Antibody substitutions against a Methanoculleus HicB-family protein

The target was a predicted nuclease of the RNase H fold, HicB family, from Methanoculleus.

Target sequence, possibly a single domain: MEFTVVIQKAEEGGFWAEVPALPGCYSQGETVEETLENIREAIEGHVEALRQEGQGVPPEEDLIIGRVRVSEGVA

Starting antibody Fv, numbered sequentially along each chain: VH: QVQLQQSGPELVKPGASVKISCKASGYISKFPFMSWVKQRPGEGPEWIGRIVIPPGDTSSTGKFKDKATLTADKSSNTAYIHLSSLTSEDSAVYFCARSKTSHYLHYWGQGTTLTVSS VL: DIQMTQSPASLSASVGEAVTITCRLSENVLHHLAWYQQKQGKSPQLLVYRASRLEEGVPSRFSGSGSGTQFSLKINSLQPEDFGTYYCQHGIGVTLTFGGGTKLEIK

Predicted complex (target, then binder):
């Protein structure tokens, strides 16, 4: 199964990641590759915890990722 | 290198509140995944919860849900734990701890001793 | 709630001996188990993560193994600096839980 992962750069360097379908599932790393490996581990554990609680994995079918341009982003 | 510096020891009366600080330094300090751990004398560590910045999400065990409030100040790279309605059961060393991954605690503060005494 | 049982609770051994500490859990935690060492009056320090991976700077005499519900930490040739208390810890969801500890004392 696959999950959407959102990765952002940290101002001081490195990266952090979150999983929209799995609230509370985060990771960080020094590179994108490390961050992806760490979020994979976090997702695996999160899915197993949901299974043990008798819950299914939330579907991503209602997930929409959009980008919006605004005119006032320049100082 | 990452360093976590906690505020000094606290001696307080039952029923009071206390706020313990944990200042992060080093290049990963602006967006800390910061955990808090309680350890009473002669006992093992007990995870209280964590705060993630951004967006400010917290997670904690049910045992600490009404006892501890986790906050952070991004401008000072400092995380806080606020402990309320203190009793002798709250006397312990409190550690802040931070991780490269969400499941393990790589960096630990020096600990803050809290003594609740009448 | 995942119950954790760490064995033995205490252990006496001589320098140069090999020891094994175990951690047993009531539910599957995959490979998401860590081992920490704590010296008296100090913060815990991470030794092993993801069941078997050594943290940077940890001597190769330490090794972790296991998966699912049973895990072990082995120290092959004890050194004087290895005496202290050892904790296992799991975290498959958003919470972390520590074992009760194993106190390793010099014989």

All structures and outcomes were computed, not measured, with each substitution judged by its predicted interface.

Trial 1 put heavy-chain phenylalanine in place of Tyr27, aspartate in place of Ile28, glutamate in place of Ser99 and glycine in place of Ser102. It ranked level with the start, which remained the running best. Position 27 lost contact with target Glu12 and Glu30, and positions 99 and 102 lost hydrogen bonds to target Gln28 and the Tyr26 backbone. These interactions appeared dispensable.

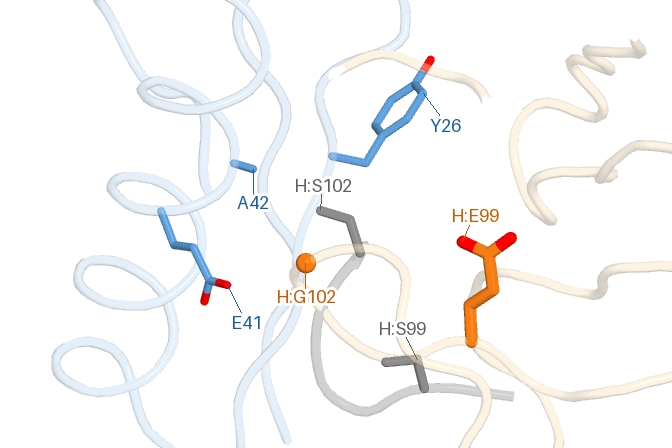
Heavy-chain Gly102 and Glu99 near target Tyr26, Glu41 and Ala42, with old side chains gray, new ones orange and target residues blue. These views use one predicted model apiece and draw its polar contacts as dashes; only those that persist from model to model count as bonds in the text.

Trial 2 used heavy-chain tryptophan in place of Phe33 and arginine in place of Ser102, with light-chain tyrosine in place of Leu30. It ranked far lower, and no reliable complex emerged. Phe33 had rested on the target's Tyr26–Gln28 strand, and Leu30 on its helical Glu44 and Glu48. All three replacements were larger, so crowding was plausible.

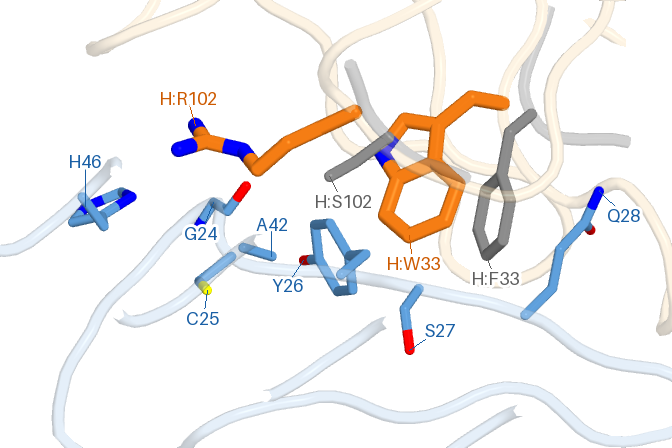
Heavy-chain Trp33 and Arg102, overlaid on the earlier pose, near target Tyr26, Ser27 and Gln28.

Trial 3 combined heavy-chain leucine in place of Ile28, histidine in place of Phe31 and lysine in place of Arg50 with light-chain leucine in place of Gly93. The ranking fell steeply, and the binding position became uncertain. Arg50 had hydrogen-bonded to the target's Gly24 backbone, which the shorter lysine might not reach. The other three original residues had only grazed the target.

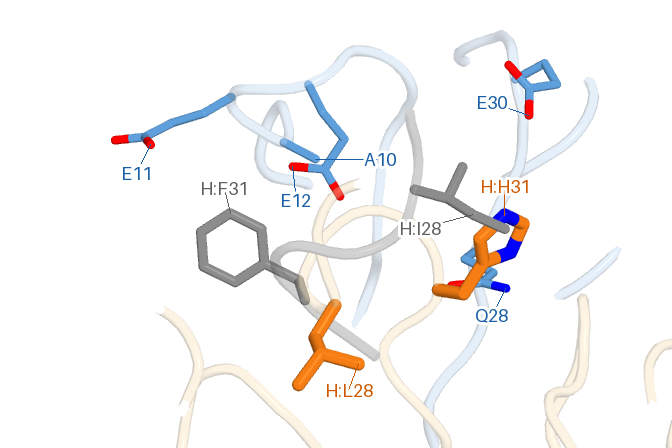
Heavy-chain His31 and Leu28, overlaid on the earlier pose, near target Glu12 and Gln28.

Trial 4 introduced heavy-chain aspartate in place of Ser29 and serine in place of Tyr104, plus light-chain aspartate in place of Leu30. It ranked far lower, without a dependable placement. The tyrosine that had hydrogen-bonded to target Glu41 was gone, and the new acids occupied positions previously beside target Glu12, Glu44 and Glu48, suggesting charge repulsion.

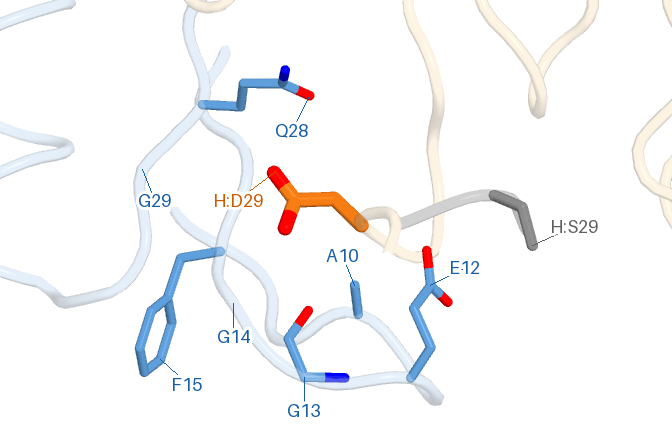
Heavy-chain Asp29, overlaid on the earlier pose, near target Glu12 and Gln28.

Trial 5 placed heavy-chain serine in place of Lys30 and threonine in place of Ile53, with light-chain leucine in place of Ile92 and isoleucine in place of Val94. It ranked higher and became the running best. Leu92, in CDR-L3, kept its predecessor's contacts with target Gly45, Glu48 and Ala49 and its backbone bond to His46. The larger Ile94 reached target His46 as well as Gly24. Ser30 only brushed target Glu12, and Thr53 made no lasting contact.

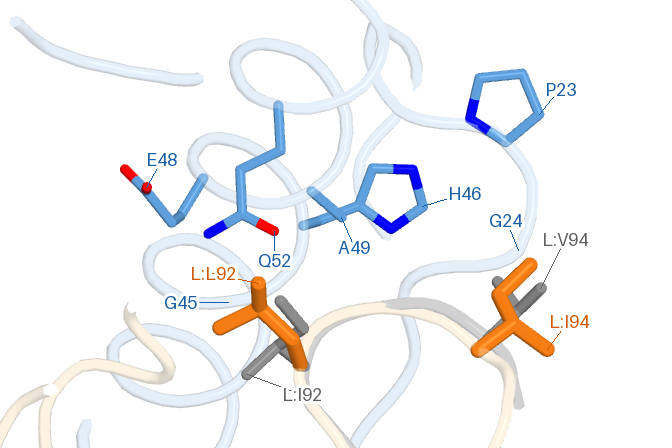
Light-chain Leu92 and Ile94 near target Gly24, Gly45, His46 and Ala49.

Trial 6 tested heavy-chain phenylalanine in place of His103 and histidine in place of Tyr104, with light-chain phenylalanine in place of His32. This ranked lower. Both phenylalanines still lay against target Glu41, but the hydrogen bonds that His103 and Tyr104 had made to it disappeared, as did the salt bridge from light-chain Arg50 to target Glu44. Despite a new bond from light-chain His31 to Glu41, the acidic helix probably lost useful polar partners.

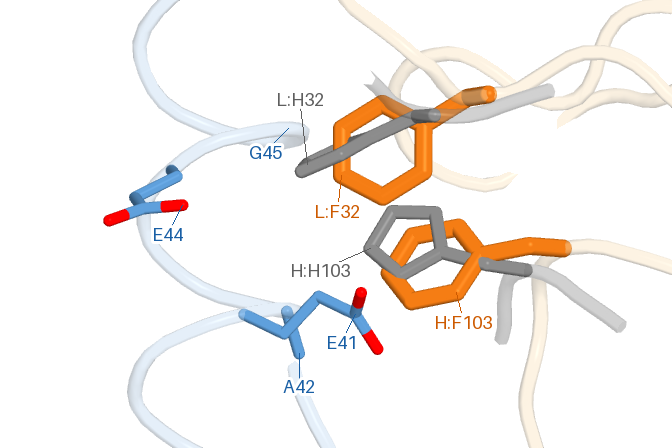
Light-chain Phe32 and heavy-chain Phe103 near target Glu41, Ala42 and Glu44.

Trial 7 had heavy-chain aspartate in place of Tyr27, proline in place of Phe31 and leucine in place of Tyr104. It came out far lower, with no trustworthy arrangement of the complex. Three aromatics were removed: Tyr27 from target Gly13 and Glu30, Phe31 from Trp16, and Tyr104 from Glu41. Proline may also have distorted CDR-H1.

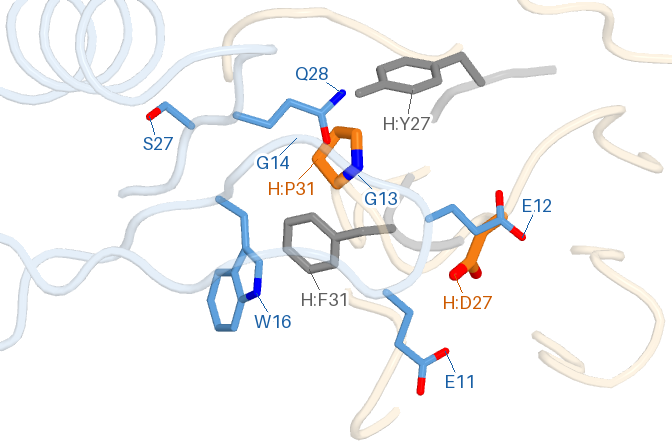
Heavy-chain Asp27 and Pro31, overlaid on the earlier pose, near target Gly13, Gly14 and Trp16.

Trial 8 brought heavy-chain arginine in place of Ser29 and tyrosine in place of Phe31, with light-chain tyrosine in place of Gly93. The design ranked far lower. Arg29 gained a salt bridge to target Glu30, but position 31 left target Trp16. Tyr93 pressed against target His46 and Ala49 while neighbouring Ile94 lost Gly24 and His46, suggesting that the added bulk displaced the loop.

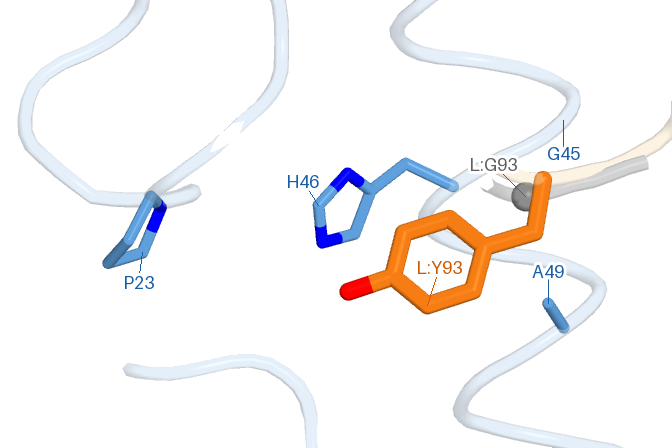
Light-chain Tyr93 near target Gly45, His46 and Ala49.

Trial 9 restored heavy-chain lysine in place of Ser30, with light-chain isoleucine in place of Leu92 and valine in place of Ile94. The ranking held steady, and the running best was kept. Lys30 returned to target Glu12, and Val94 gave up target His46. Only heavy-chain Thr53 now differed from the start, pointing to it as the source of the trial 5 gain, although no contact explained this.

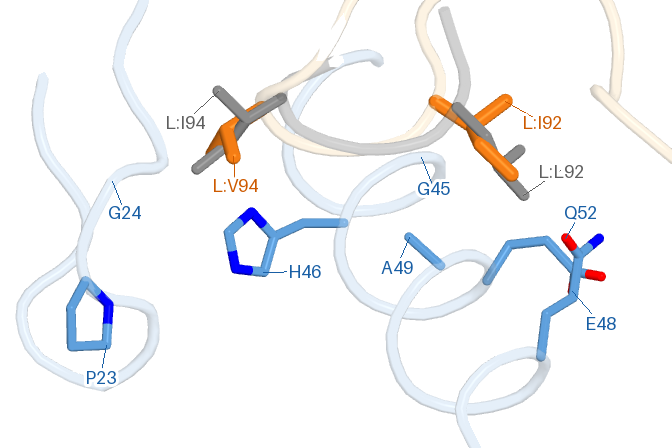
Light-chain Ile92 and Val94 near target Gly24, Gly45, His46 and Ala49.

Trial 10 put heavy-chain glutamate in place of Phe31 and valine in place of Arg50, with light-chain glutamine in place of Glu27. A lower ranking followed. Glu31 met target Gln28 instead of Trp16, and Val50 could not bond to the Gly24 backbone. Heavy-chain Pro55 and Asp57 also released target Tyr26, so the hold on the strands apparently loosened. Gln27 skimmed target Gln52 as the glutamate had.

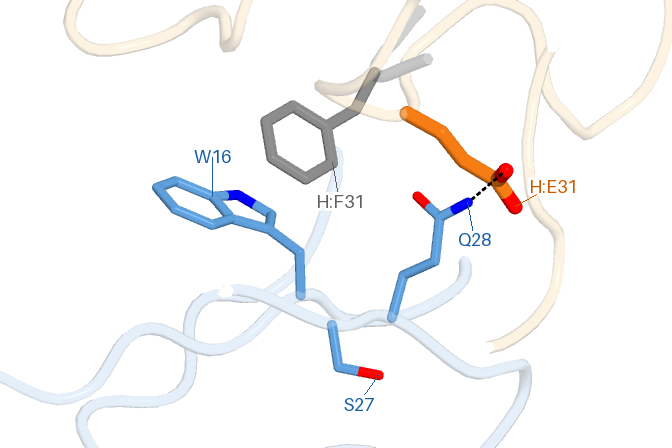
Heavy-chain Glu31 near target Trp16, Ser27 and Gln28.

Trial 11 combined heavy-chain threonine in place of Ser30 and tyrosine in place of His103 with light-chain tyrosine in place of His32 and threonine in place of Ile94. It ranked far lower, and the prediction could not settle on a pose. Both histidines had lain against target Glu41, where two larger rings may have been too much.

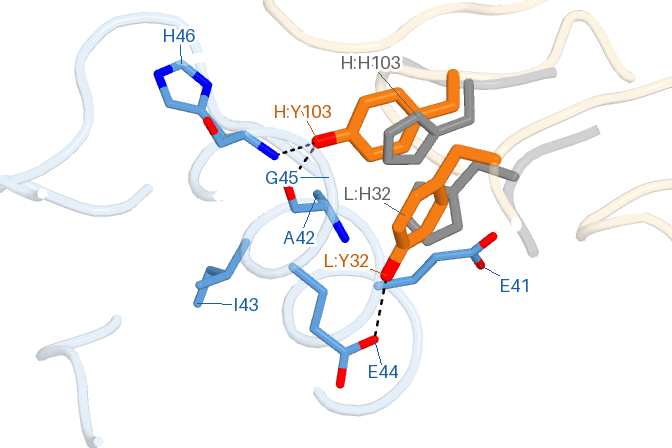
Light-chain Tyr32 and heavy-chain Tyr103 near target Glu41, Ala42 and Glu44.

Trial 12 used heavy-chain alanine in place of Pro32, phenylalanine in place of Met34 and aspartate in place of His106. It ranked far higher, and all three were carried into the new running best. None of these positions made steady target contact before or after. Nearby, however, heavy-chain Phe31 spread onto target Tyr26 and Ser27, and Ser30 hydrogen-bonded to target Glu12, while heavy-chain Phe33, Thr101 and His103 shed some contacts. Removing the proline or repacking beneath CDR-H1 may have reseated that loop, though no substitution was isolated.

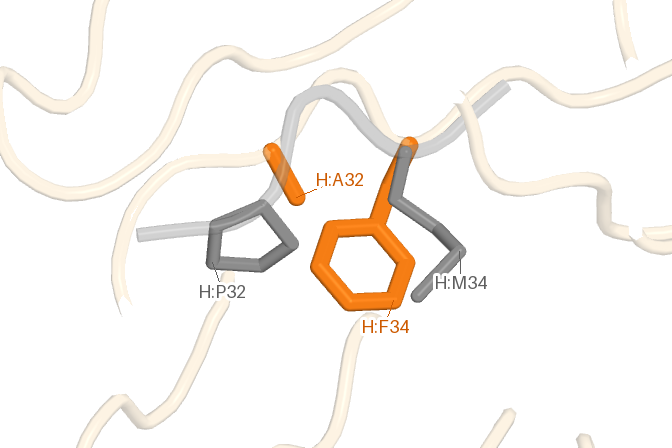
Heavy-chain Ala32 and Phe34, with no target residue close enough to draw.

Trial 13 introduced heavy-chain lysine in place of Phe31 and leucine in place of Pro54, plus light-chain glutamate in place of Asn28. The ranking dropped far below the running best, with no credible binding position. Phe31 and Pro54 had both leaned on target Trp16, which their rings probably fitted better than flexible chains. Asn28 had bonded to target Gln52 through its backbone.

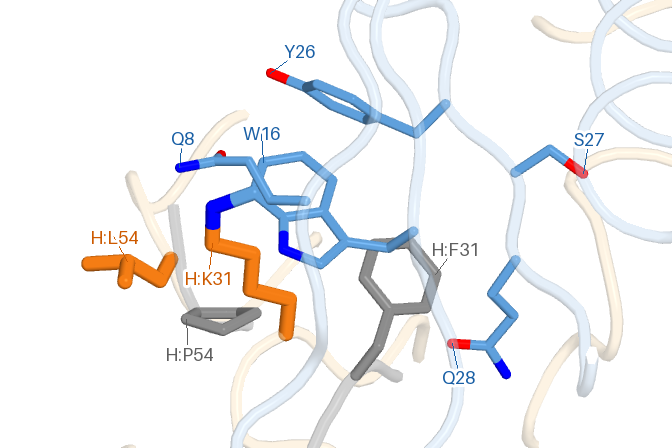
Heavy-chain Lys31 and Leu54, overlaid on the earlier pose, near target Trp16 and Tyr26.

Trial 14 tested heavy-chain leucine in place of Ile28 and tyrosine in place of Phe31, with light-chain isoleucine in place of Leu92. It ranked lower. Tyr31 kept target Trp16 and Gln28 but traded Tyr26 and Ser27 for Ala10, even as hydrogen bonds to target Glu41 and His46 returned elsewhere. Since Ile92 had been tolerated earlier and position 28 remained marginal, the extra hydroxyl was the likeliest cause.

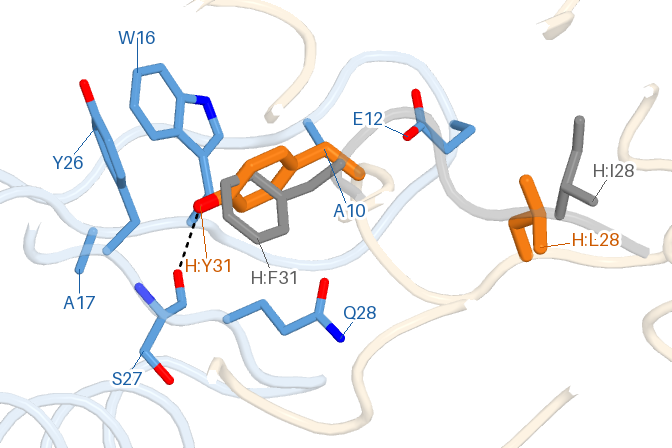
Heavy-chain Tyr31 and Leu28 near target Ala10, Glu12, Trp16 and Tyr26.

Trial 15 had heavy-chain threonine in place of Ser30, with light-chain tyrosine in place of His32 and alanine in place of Glu55. The result ranked lower. Thr30 exchanged the serine's hydrogen bonds with target Glu12 for one to the Glu11 backbone. Tyr32 added bonds to target Glu41 and Glu44, and position 55 stayed clear of the target. The contacts did not readily explain the decline.

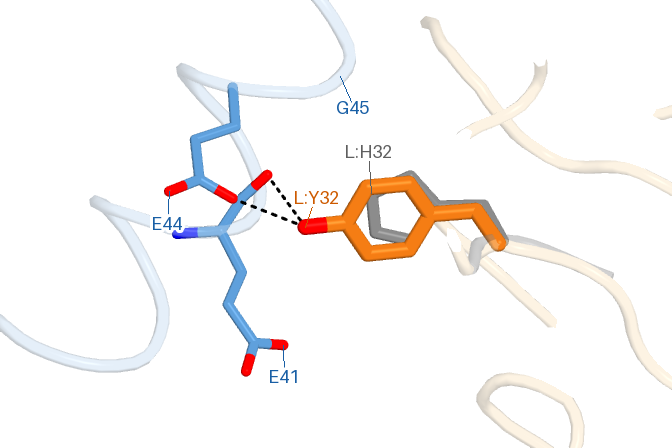
Light-chain Tyr32 near target Glu41, Glu44 and Gly45.

Trial 16 put heavy-chain isoleucine in place of Thr53, with light-chain phenylalanine in place of His32, lysine in place of Arg53 and threonine in place of Ile94. The ranking was essentially unchanged, and the running best stood. Phe32 covered target Glu41 and Gly45, light-chain His31 bonded to Glu41, and Thr94 kept target Gly24 but lost His46. Gains and losses may have balanced, and heavy-chain Thr53 was not essential in this setting.

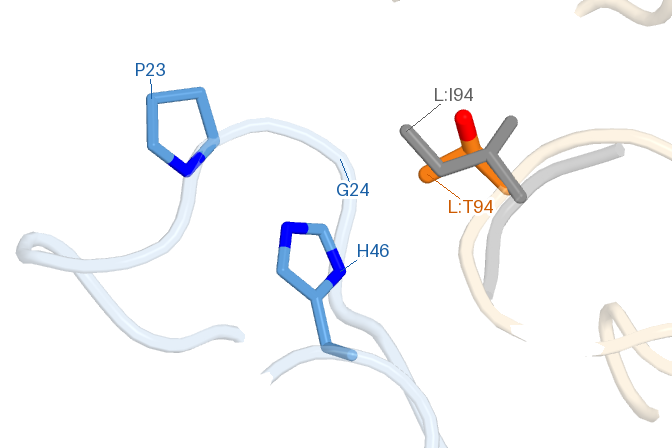
Light-chain Thr94 near target Pro23, Gly24 and His46.

Trial 17 combined heavy-chain valine in place of Phe33 with light-chain alanine in place of Asn28, glycine in place of Leu92 and alanine in place of Gly93. It ranked far lower, leaving the complex poorly defined. Phe33 had covered target Tyr26, and Leu92 the helix at Gly45, Glu48 and Ala49, so shrinking both probably removed packing from two separate patches.

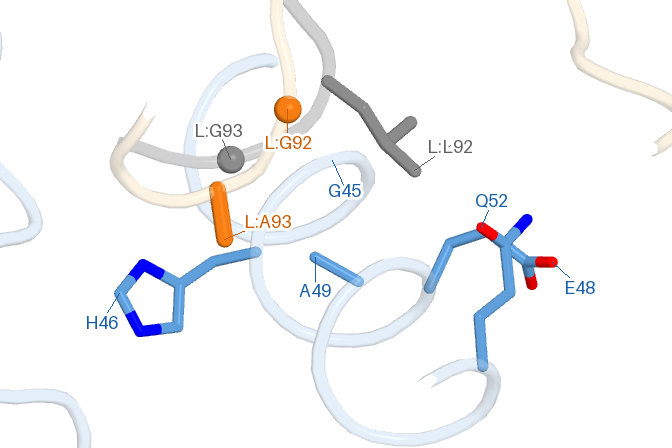
Light-chain Gly92 and Ala93, overlaid on the earlier pose, near target Gly45, Glu48 and Ala49.

The overall best was the trial 12 design, which ranked far higher than the start and had a moderately confident predicted interface. It carried heavy-chain Ser30, Ala32, Phe34, Thr53 and Asp106, and light-chain Leu92 and Ile94.

Its sequence: VH: QVQLQQSGPELVKPGASVKISCKASGYISSFAFFSWVKQRPGEGPEWIGRIVTPPGDTSSTGKFKDKATLTADKSSNTAYIHLSSLTSEDSAVYFCARSKTSHYLDYWGQGTTLTVSS VL: DIQMTQSPASLSASVGEAVTITCRLSENVLHHLAWYQQKQGKSPQLLVYRASRLEEGVPSRFSGSGSGTQFSLKINSLQPEDFGTYYCQHGLGITLTFGGGTKLEIK

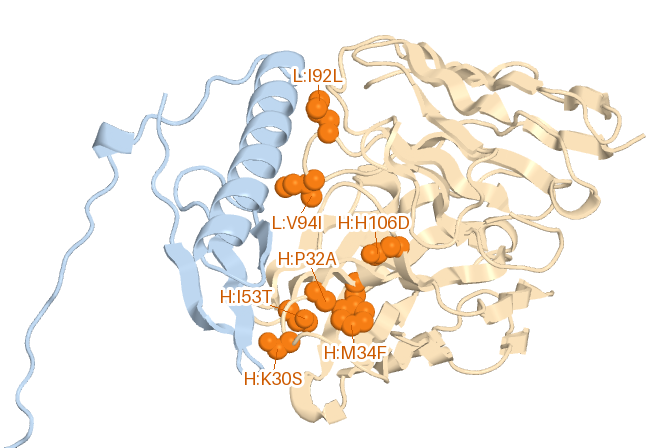
The whole final complex, with the target pale blue, the binder pale orange and side chains differing from the start as orange spheres.

Because substitutions came in groups, single-position preferences remained inferences. On the target's strands, the predictions favored heavy-chain Phe31 across Trp16 and Tyr26–Gln28, supported by Phe33, Val52, Pro54 and Pro55. Every variant replacing Phe31 or Phe33 ranked lower. Heavy-chain Asp57, Arg50 and Ser30 supplied hydrogen bonds to target Tyr26, Gly24 and Glu12, respectively.

Along the target's helix, the predictions favored heavy-chain His103 and light-chain Arg50 at Glu41, with histidine or phenylalanine at light-chain position 32. They also favored keeping heavy-chain Tyr104, although its contact did not persist. In the light chain, they preferred Leu30 at target Glu44, Asn28 at Gln52, leucine or isoleucine at 92 over Gly45 and Ala49, glycine at 93, and a β-branched residue at 94 beside Gly24.

The predictions disfavored variants that put aspartates beside the target's glutamates at heavy-chain 29 and light-chain 30, any side chain at light-chain 93, or tyrosine at light-chain 32. Extra hydrogen bonds did not ensure a higher rank, and the largest gain came from positions outside the contact surface that apparently shaped the loops.